# Fitting an antibody to the charged helices of YafO

The site on YafO, a putative toxin from Halomonadaceae, mixes exposed hydrophobic side chains with acidic and basic ones, mostly on helices. A binder must cover the greasy groups while leaving the charges access to water or polar partners. All structures and binding outcomes here are computed, and none has been measured.

Target sequence: MANVHFHPESEYLFDEVDAQHPGLKQALRDDFKAYVESDFDDRPARFGKFDLYTQPPWIRSLEVWHIHICMPPRSGFPSHLEQRRMVCRRDEPDRDAALVYVQGLIEEDEYCLLAMLYPRAHEEARNVRQMLWIGDMARDFRNRY

Starting antibody Fv: VH: EVQLVESGGGLVQPGKSLKLSCEASGFTFSNYPMHWVRQAPGRGLESVAYINTDGRNKKYADAVKGRFTVSRDNAKNLLFLQMNILKSEDTAMYYCARFTLVTAYWGQGTMVTVSS VL: DIQMTQSPSSLPASLGDRVTINCQASQDIDNLVNWYQQKPGKAPKLLIYYTSMLEDGVPSRFSGSGSGRDSSFTISSLESEDIGSYYCQQSFDLFRTFGPGTKLEIK

Backbone model:
């Protein structure tokens, strides 16, 4: 059974997307929990490609993941695509979204949703100051779990 | 605005104890790890103690291990440093600090003088 | 603990000089090096984080560089207000450690 937390310092990012798309904050958390509990077998329709962040290089040690998110009004990525190809189109940066998370270091059933990068998630992930901030939250969570 | 205010410093004899406090305001205290840093007169900066957000992970400089204890009260926005078995080499200005990878906030410090 | 060394310990310089302070860690710290300025009687002030990122409000004459274990801090043209002590700090470990400091004086 997975325990999914919002990090208190970044939870406002999820509140902001929920204000634009009512219900999305809860849907992201519920979908993520169900996805984890299925051993990542039952992909939610709006969840796409997932990968580790590798920049700045220090963040690699924290195993910070991101999942591409298909934002409303679309309901999901095309189901005929392989998941590794389920990403935002390069010509649609205003729809580009990523759900950022970390698993507990020792408590493997504990997960923290660290950020919703939206819009322009790829551009936001190149912001060194922001990624250091995300890394701080990841390190805090992994220091507690 | 972020403010950190230390108190509890003073003149003490070797072997005695002293408890420092730091009152935090202008931010959600429970979201941040906290630090104690000291500076002996005319000397450099030395980290003394670290405590994580929920108080369960603590780290100390070798020179103070077993003698000093860091703690926090998140409901009251207070950070503490209990200093036992004080030695003359503990004489320093003691700063409360909030460090992240991208920011640093310091108090003005509280002076501790250990003298016979 | 990660040990930090710093050189020089004292740096007399003239106004307008380019000054450089060096810092070395006991291990690779992934560019997680900060630089602080401390004026007499005051708490330290963060100038640079992550080796080369300037804190808001810090003049552009201040800069940092480095990789691996080594980092440096440069003032391109020394001004009278730059007098004080300078410290490097590693932020790689939760328990921070500082270099011993460099006292910058106008000759």
């Amino acid at each position: 059974m997975a325990n999914v937390h919002f990090h208190p310092e970044s939870e406002y990012l999820f509140d902001e997307v929920d204000a634009q798309h009512p219900g999305l904050k809860q849907a992201l958390r519920d979908d993520f929990k169900a996805y984890v509990e299925s051993d990542f077998d039952d992909r939610p329709a709006r969840f796409g490609k997932f990968d580790l962040y590798t920049q700045p290089p220090w963040i690699r040690s924290l195993e910070v993941w991101h999942i591409h998110i298909c934002m409303p009004p679309r309901s999901g990525f095309p189901s005929h695509l392989e998941q590794r190809r389920m990403v935002c189109r390069r010509d649609e940066p205003d729809r580009d979204a990523a759900l950022v998370y970390v698993q507990g270091l020792i408590e493997e059933d504990e997960y923290c949703l660290l950020a919703m990068l939206y819009p322009r998630a790829h551009e936001e992930a190149r912001n060194v100051r922001q990624m250091l901030w995300i890394g701080d939250m990841a390190r805090d969570f992994r220091n507690r779990y | 605005e972020v403010q950190l205010v230390e108190s509890g410093g003073g003149l003490v004899q070797p072997g005695k104890s002293l408890k420092l406090s730091c009152e935090a305001s202008g931010f959600t205290f429970s979201n941040y790890p906290m630090h104690w840093v000291r500076q002996a007169p005319g000397r450099g900066l030395e980290s003394v103690a670290y405590i994580n957000t929920d108080g369960r992970n603590k780290k100390y400089a070798d020179a103070v291990k077993g003698r000093f204890t860091v703690s926090r009260d998140n409901a009251k926005n207070l950070l503490f440093l209990q200093m036992n078995i004080l030695k003359s080499e503990d004489t320093a200005m003691y700063y409360c600090a909030r460090f992240t990878l991208v920011t640093a906030y310091w108090g003005q410090g509280t002076m501790v003088t250990v003298s016979s | 603990d990660i040990q930090m060394t710093q050189s020089p310990s004292s740096l007399p310089a003239s106004l307008g000089d380019r000054v450089t302070i060096n810092c070395q860690a006991s291990q690779d710290i992934d560019n997680l090096v900060n630089w602080y300025q401390q004026k007499p009687g005051k708490a330290p002030k963060l100038l640079i984080y992550y080796t080369s990122m300037l804190e808001d409000g810090v003049p552009s004459r201040f800069s940092g560089s480095g990789s691996g274990r080594d980092s440096s801090f440069t003032i391109s043209s020394l001004e009278s207000e730059d007098i004080g002590s300078y410290y490097c700090q590693q932020s790689f470990d939760l328990f921070r450690t500082f270099g011993p400091g460099t006292k910058l004086e106008i000759k």

Numbering is sequential along each chain. Antibody residues are marked heavy or light; all others belong to the target. Each variant is compared with the reference, the best design so far.

## 1. Heavy D54A

With heavy D54A, predicted binding suffers. Heavy Asp54 lies against Arg144, which alanine scarcely reaches. Shortening the side chain and removing its charge probably leaves the arginine a poorer partner.

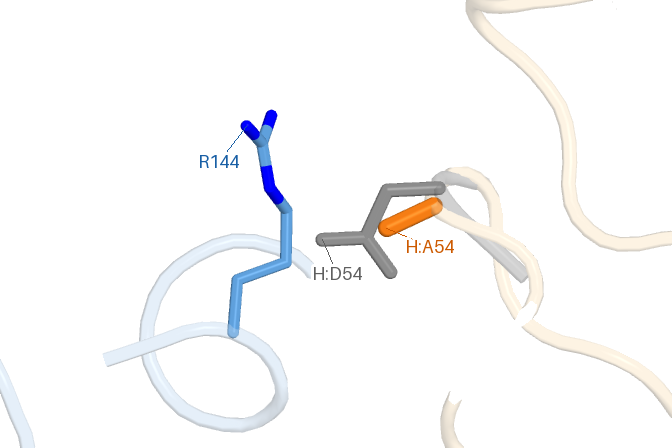
Heavy D54A beside Arg144, with the old side chain gray, the new one orange and target residues blue. Throughout, dashed lines are the polar contacts of just the one model drawn; the description keeps to bonds found in a majority of the models.

## 2. Heavy K58I + heavy V102T + light L94F

Think of this combination as a predicted upgrade to binding. Light Phe94 keeps leucine's contact with Arg139 and extends to Asn143. Heavy Thr102, shaped like valine, still rests on Arg129 and Leu132 but loses a backbone hydrogen bond to Arg129. Heavy position 58 makes no steady contact either way.

Elsewhere, heavy Asp54 gains a salt bridge with Arg144, heavy Leu101 reaches Arg139, and heavy Pro33 meets Asp140 as heavy Thr53 loses its hydrogen bond there. The credit cannot be divided, and all three mutations enter the reference.

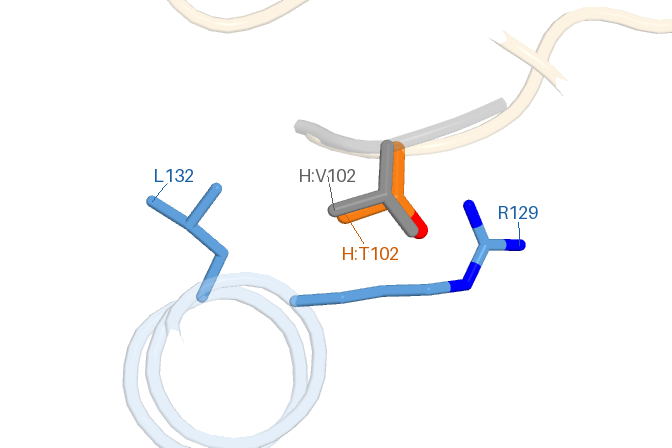
Heavy V102T beside Arg129 and Leu132.

## 3. Heavy Y32H + heavy L101G

The predicted outcome for this pair is a large loss of affinity, with no reliable pose. In the reference, heavy Tyr32 hydrogen-bonds to Glu9, while heavy Leu101 in CDR-H3 touches Trp58, Leu132, Asp136 and Arg139. Histidine's shorter reach or glycine's missing side chain could be responsible.

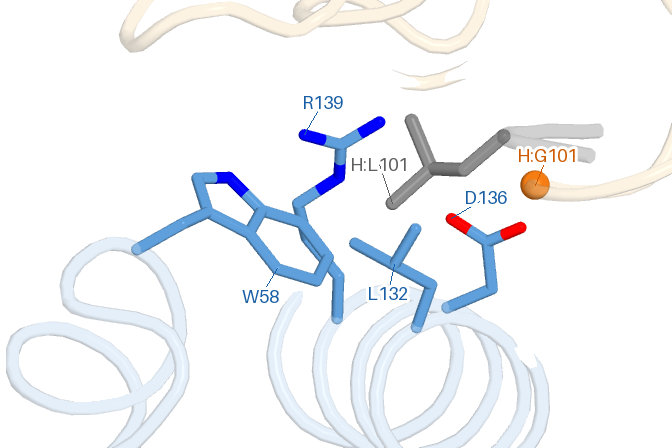
Heavy L101G with Trp58, Leu132, Asp136 and Arg139.

## 4. Heavy N31H + heavy Y32Q + heavy L101H

According to the prediction, these mutations make the binder far worse at holding the target. Heavy Asn31 and Tyr32 both hydrogen-bond to Glu9 in the reference. Replacing them may disturb that anchor, and a rigid ring may fit poorly at heavy position 101, but the pose is too uncertain to tell.

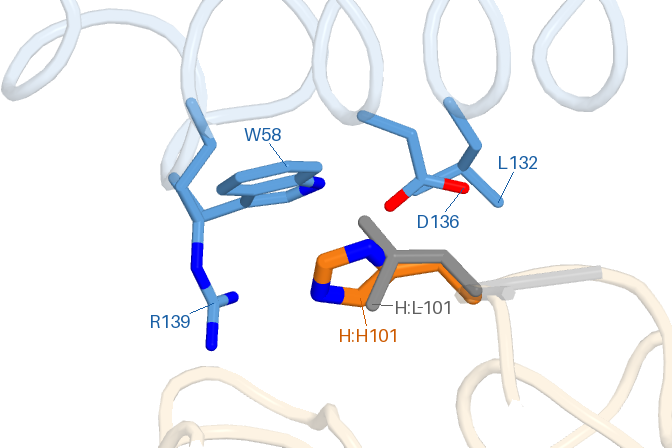
Heavy L101H with Trp58, Leu132, Asp136 and Arg139.

## 5. Heavy Y50R

The heavy Y50R variant is predicted to bind the target worse. Tyrosine hydrogen-bonds to Asn143, whereas arginine only grazes it. The hydrogen bonds to Glu9 and the heavy Pro33 contact with Asp140 also disappear, suggesting that the flexible, charged replacement shifts the whole interface.

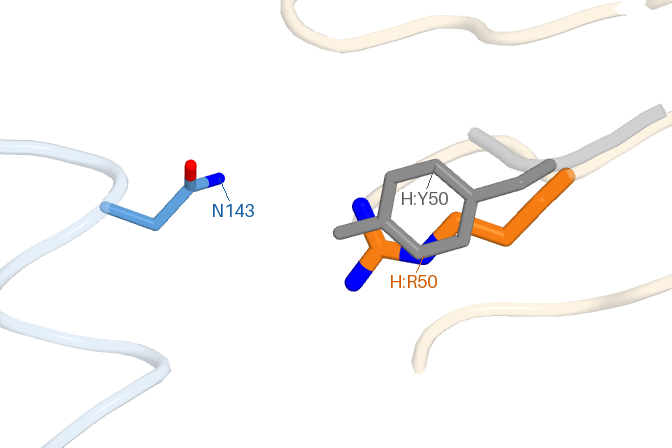
Heavy Y50R beside Asn143.

## 6. Heavy D54W + light Y50I

With this pair, predicted binding suffers badly, and no dependable pose emerges. Tryptophan cannot reproduce the salt bridge from heavy Asp54 to Arg144. Isoleucine lacks the broad ring with which light Tyr50 covers Pro56, Val128 and Leu132. Either loss could matter.

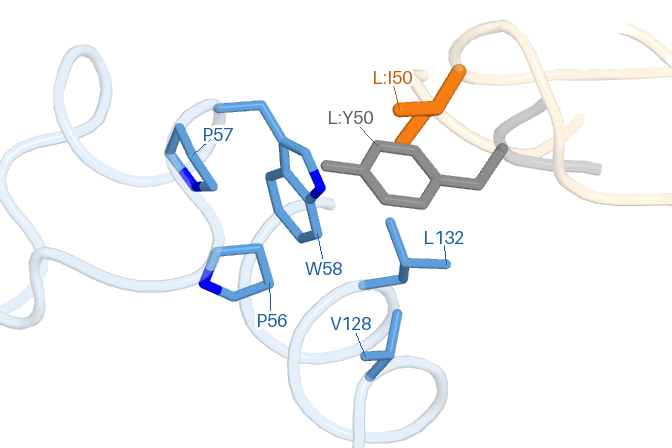
Light Y50I with Pro56, Pro57, Trp58, Val128 and Leu132.

## 7. Heavy P33L + light Y50L

Think of these mutations as a large predicted downgrade to binding. The model cannot place the antibody with confidence. Light Tyr50 again gives way to an aliphatic residue, hinting that hydrophobicity alone is insufficient there, although replacing heavy Pro33 with a bulkier nonpolar group beside Asp140 may also cost.

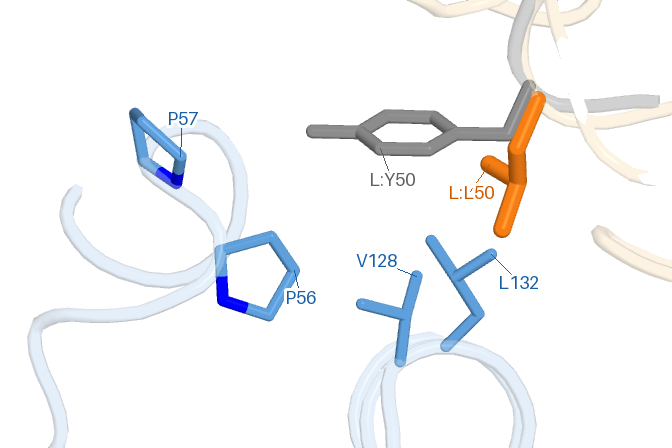
Light Y50L, laid onto the reference pose, with Pro56, Pro57, Val128 and Leu132.

## 8. Heavy L101F + heavy T102D + light R96D

The predicted outcome here is a large loss of affinity. Heavy Phe101 settles on Arg129, Leu132 and Trp133, giving up Trp58, Arg139 and the backbone hydrogen bond to Asp136. Heavy Asp102 leaves Leu132 and forms a salt bridge with Arg129, while light Glu55 loses its own. Light R96D removes a like charge near Arg139 but finds no steady partner. Apparently, better-looking charge pairing does not compensate for the rearranged loop contacts.

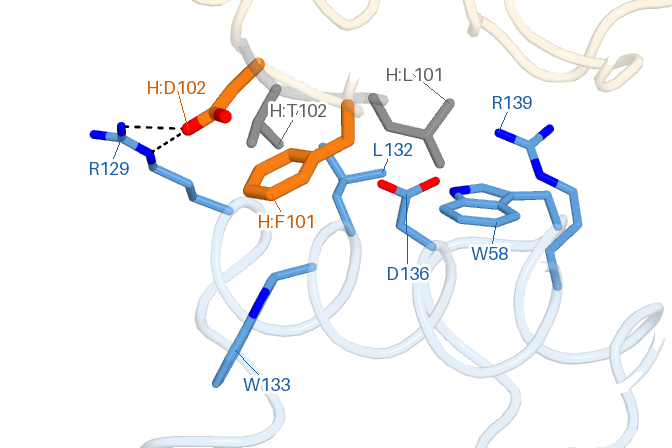
Heavy L101F + heavy T102D with Trp58, Arg129, Leu132, Trp133, Asp136 and Arg139.

## 9. Heavy N57F + heavy T102S

According to the prediction, this pair weakens the hold on the target. Heavy Phe57 still touches Asn143 but cannot hydrogen-bond to its backbone as asparagine does. Heavy Ser102, lacking threonine's methyl, loses Leu132 while gaining a backbone hydrogen bond to Arg129. Hydrogen bonds from heavy Asn31 and Tyr50 also vanish, so the cost may be spread widely.

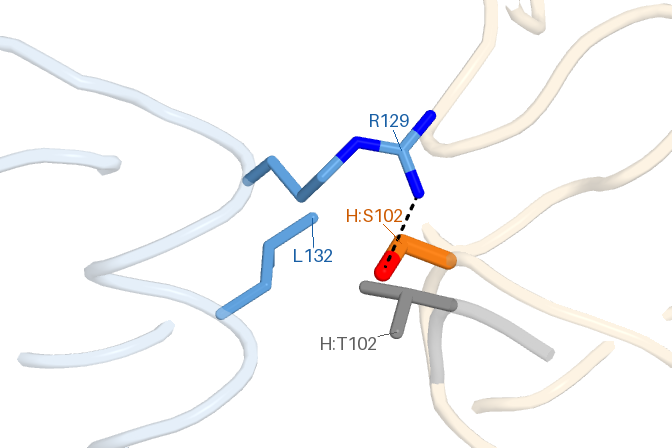
Heavy T102S beside Arg129 and Leu132.

## 10. Heavy D54G + heavy T103L

This variant is predicted to bind far worse. Glycine forfeits the salt bridge to Arg144 and may loosen CDR-H2, where heavy Asn57 no longer rests on Asn143. Heavy Thr103 only brushes Arg129, and leucine makes no lasting contact. The result agrees with variant 1 in favoring aspartate at heavy position 54.

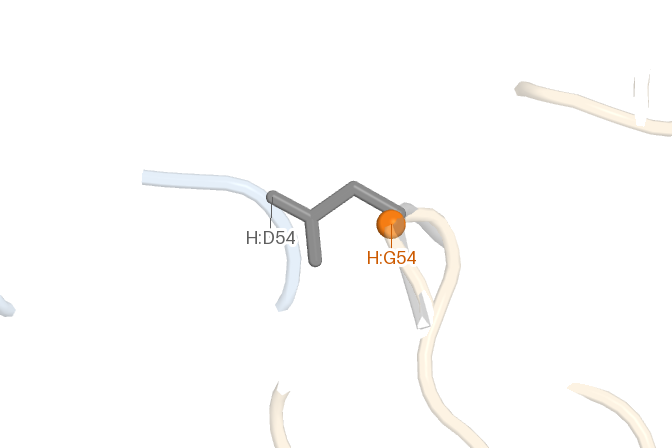
Heavy D54G, with the old binder laid onto the new pose and no target residue close enough to draw.

## 11. Heavy N52Q

With heavy N52Q, predicted binding suffers. Asparagine hardly touches Asn143, while the longer glutamine hydrogen-bonds to Asp140 and reaches Arg144. However, heavy Asn31 loses its hydrogen bond to Glu9, and heavy Tyr50 its bond to Asn143. The new contacts seem to come at the expense of the wider fit.

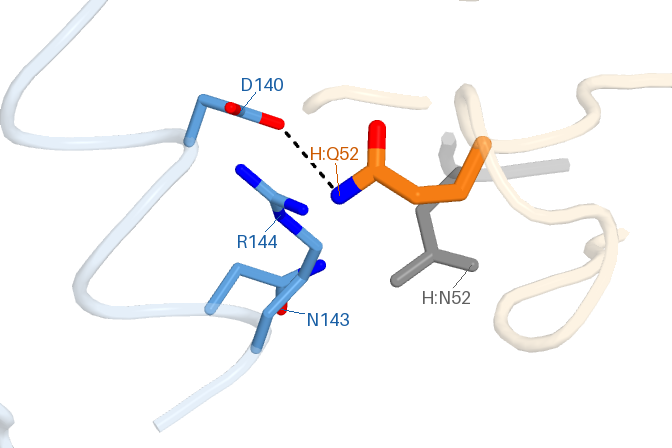
Heavy N52Q with Asp140, Asn143 and Arg144.

## 12. Heavy T102D + light D30R + light L32W

Think of this set as a severe predicted downgrade, leaving no trustworthy pose. In the reference, light Asp30 and Leu32 lie against Trp58, and larger replacements may crowd it. Heavy Asp102 also brings a charge to the position beside nonpolar Leu132, as in variant 8.

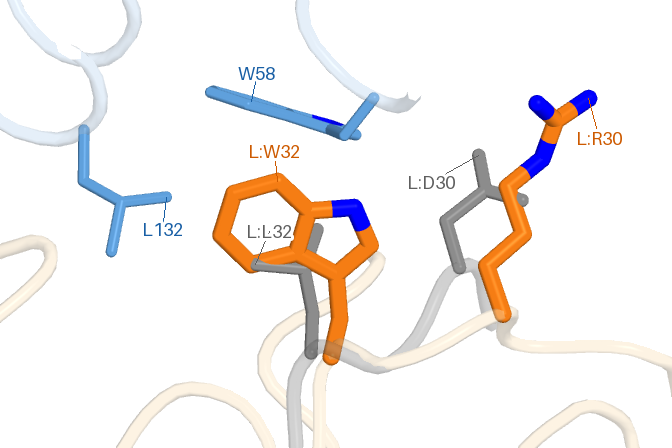
Light L32W + light D30R, laid onto the reference pose, with Trp58 and Leu132.

## 13. Heavy T53S + heavy L101T

The predicted outcome for this pair is a gain of affinity. Heavy Ser53 hydrogen-bonds to Asp140, where threonine only brushed Arg144. Heavy Thr101 gives up Arg139 but keeps Trp58, Leu132 and the backbone bond to Asp136, adding a side-chain hydrogen bond to that aspartate. Its methyl and hydroxyl plausibly suit this mixed surface. Heavy Asn52 also gains a bond to the Asn143 backbone. Both mutations join the reference, their separate contributions unknown.

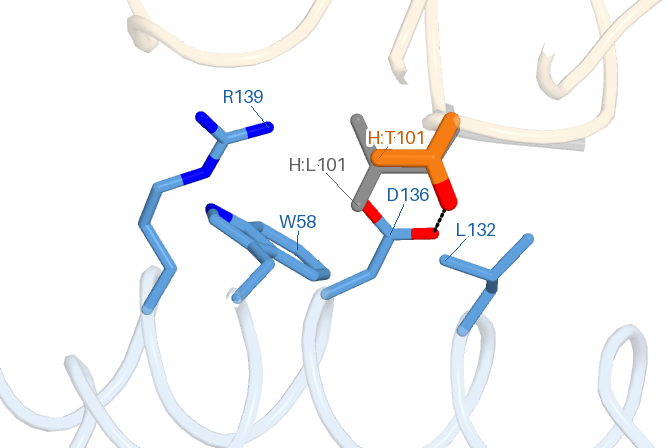
Heavy L101T with Trp58, Leu132, Asp136 and Arg139.

## 14. Heavy P33E

According to the prediction, heavy P33E makes the binder better at holding the target. Proline now only skims Asp140, and glutamate just grazes Arg139 and Asn143, while the heavy Asp54 salt bridge disappears. These contacts do not explain the gain, though longer-range attraction to Arg139 is possible. The mutation is carried forward.

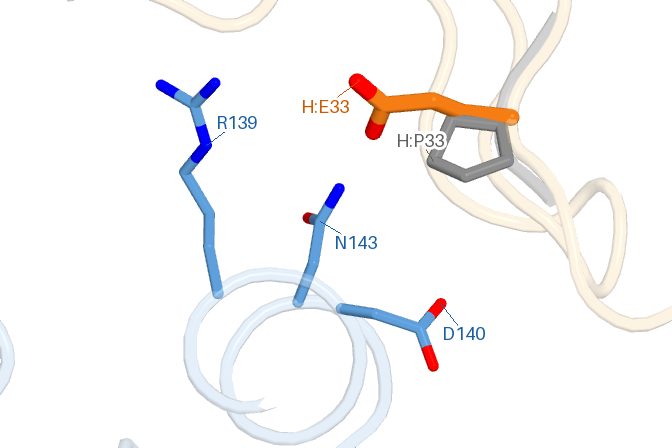
Heavy P33E with Arg139, Asp140 and Asn143.

## 15. Heavy N31K + heavy T101Y + light Y49E

This variant is predicted to bind far worse, and its pose is unresolved. The mutations replace partners of Glu9, Asp136 and Arg129, respectively. Lysine and glutamate look complementary in charge, but light Tyr49 also covers Leu132, which glutamate would do poorly. Another ring at heavy position 101 may also be a misfit.

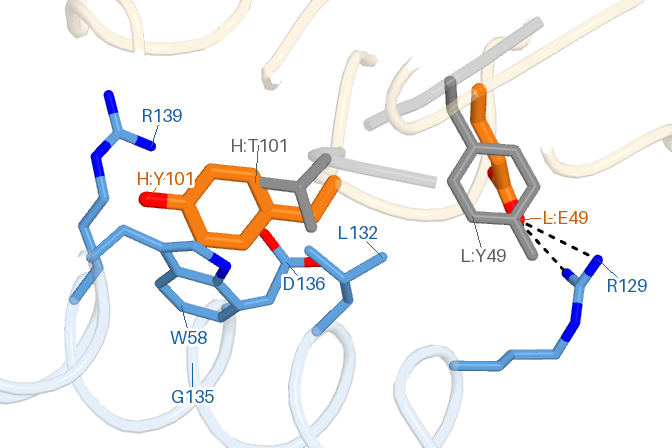
Heavy T101Y + light Y49E with Trp58, Arg129, Leu132, Gly135, Asp136 and Arg139.

## 16. Light D30S

With light D30S, predicted binding is essentially unaffected. Serine largely withdraws from Trp58, suggesting that aspartate's contact there contributes little. The reference stays as it is.

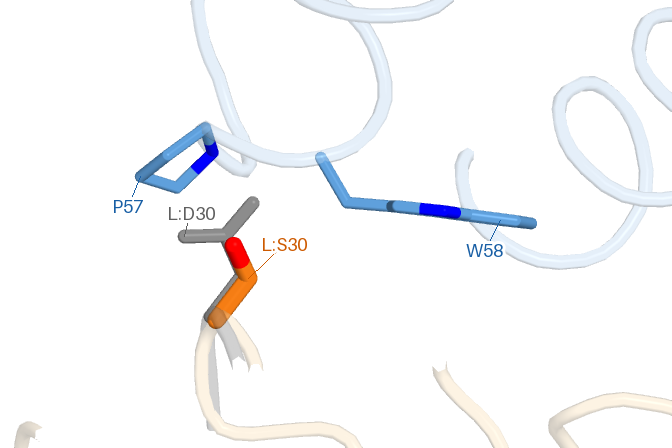
Light D30S beside Pro57 and Trp58.

## What this target asks of a binder

The best design is variant 14, carrying heavy P33E + T53S + K58I + L101T + V102T and light L94F. It is predicted to bind far better than the start, with a confidently modelled interface.

Final sequence: VH: EVQLVESGGGLVQPGKSLKLSCEASGFTFSNYEMHWVRQAPGRGLESVAYINSDGRNIKYADAVKGRFTVSRDNAKNLLFLQMNILKSEDTAMYYCARFTTTTAYWGQGTMVTVSS VL: DIQMTQSPSSLPASLGDRVTINCQASQDIDNLVNWYQQKPGKAPKLLIYYTSMLEDGVPSRFSGSGSGRDSSFTISSLESEDIGSYYCQQSFDFFRTFGPGTKLEIK

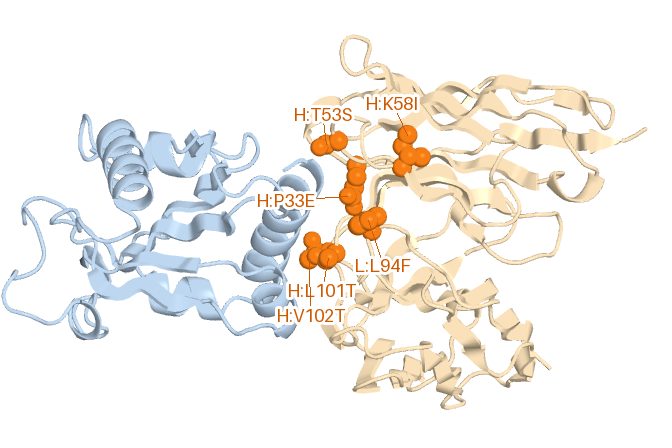
The final complex, with the target pale blue, the binder pale orange and side chains that differ from the start as orange spheres.

At the center, the predictions favor compact threonines at heavy positions 101 and 102, the first meeting Trp58 and Asp136, the second Arg129 and Leu132. Around them, they favor keeping light Tyr49 and Tyr50 over the Leu132 patch, light Leu32 and Phe92 against Trp58, light Phe94 against Arg139, and light Glu55 paired with Arg129.

Along the polar edge, they favor hydrogen-bonding side chains: heavy Asn31 and Tyr32 for Glu9, heavy Ser53 for Asp140, and heavy Tyr50, Asn52 and Asn57 for Asn143. Acidic residues are preferred at heavy positions 33 and 54, even without a steady salt bridge.

The predictions discourage rings or glycine at heavy position 101, aspartate at heavy 102, aliphatic replacements for light Tyr50 and added bulk beside Trp58, although these lessons all come from combined mutations. They also warn against gaining a local contact at the cost of established ones elsewhere.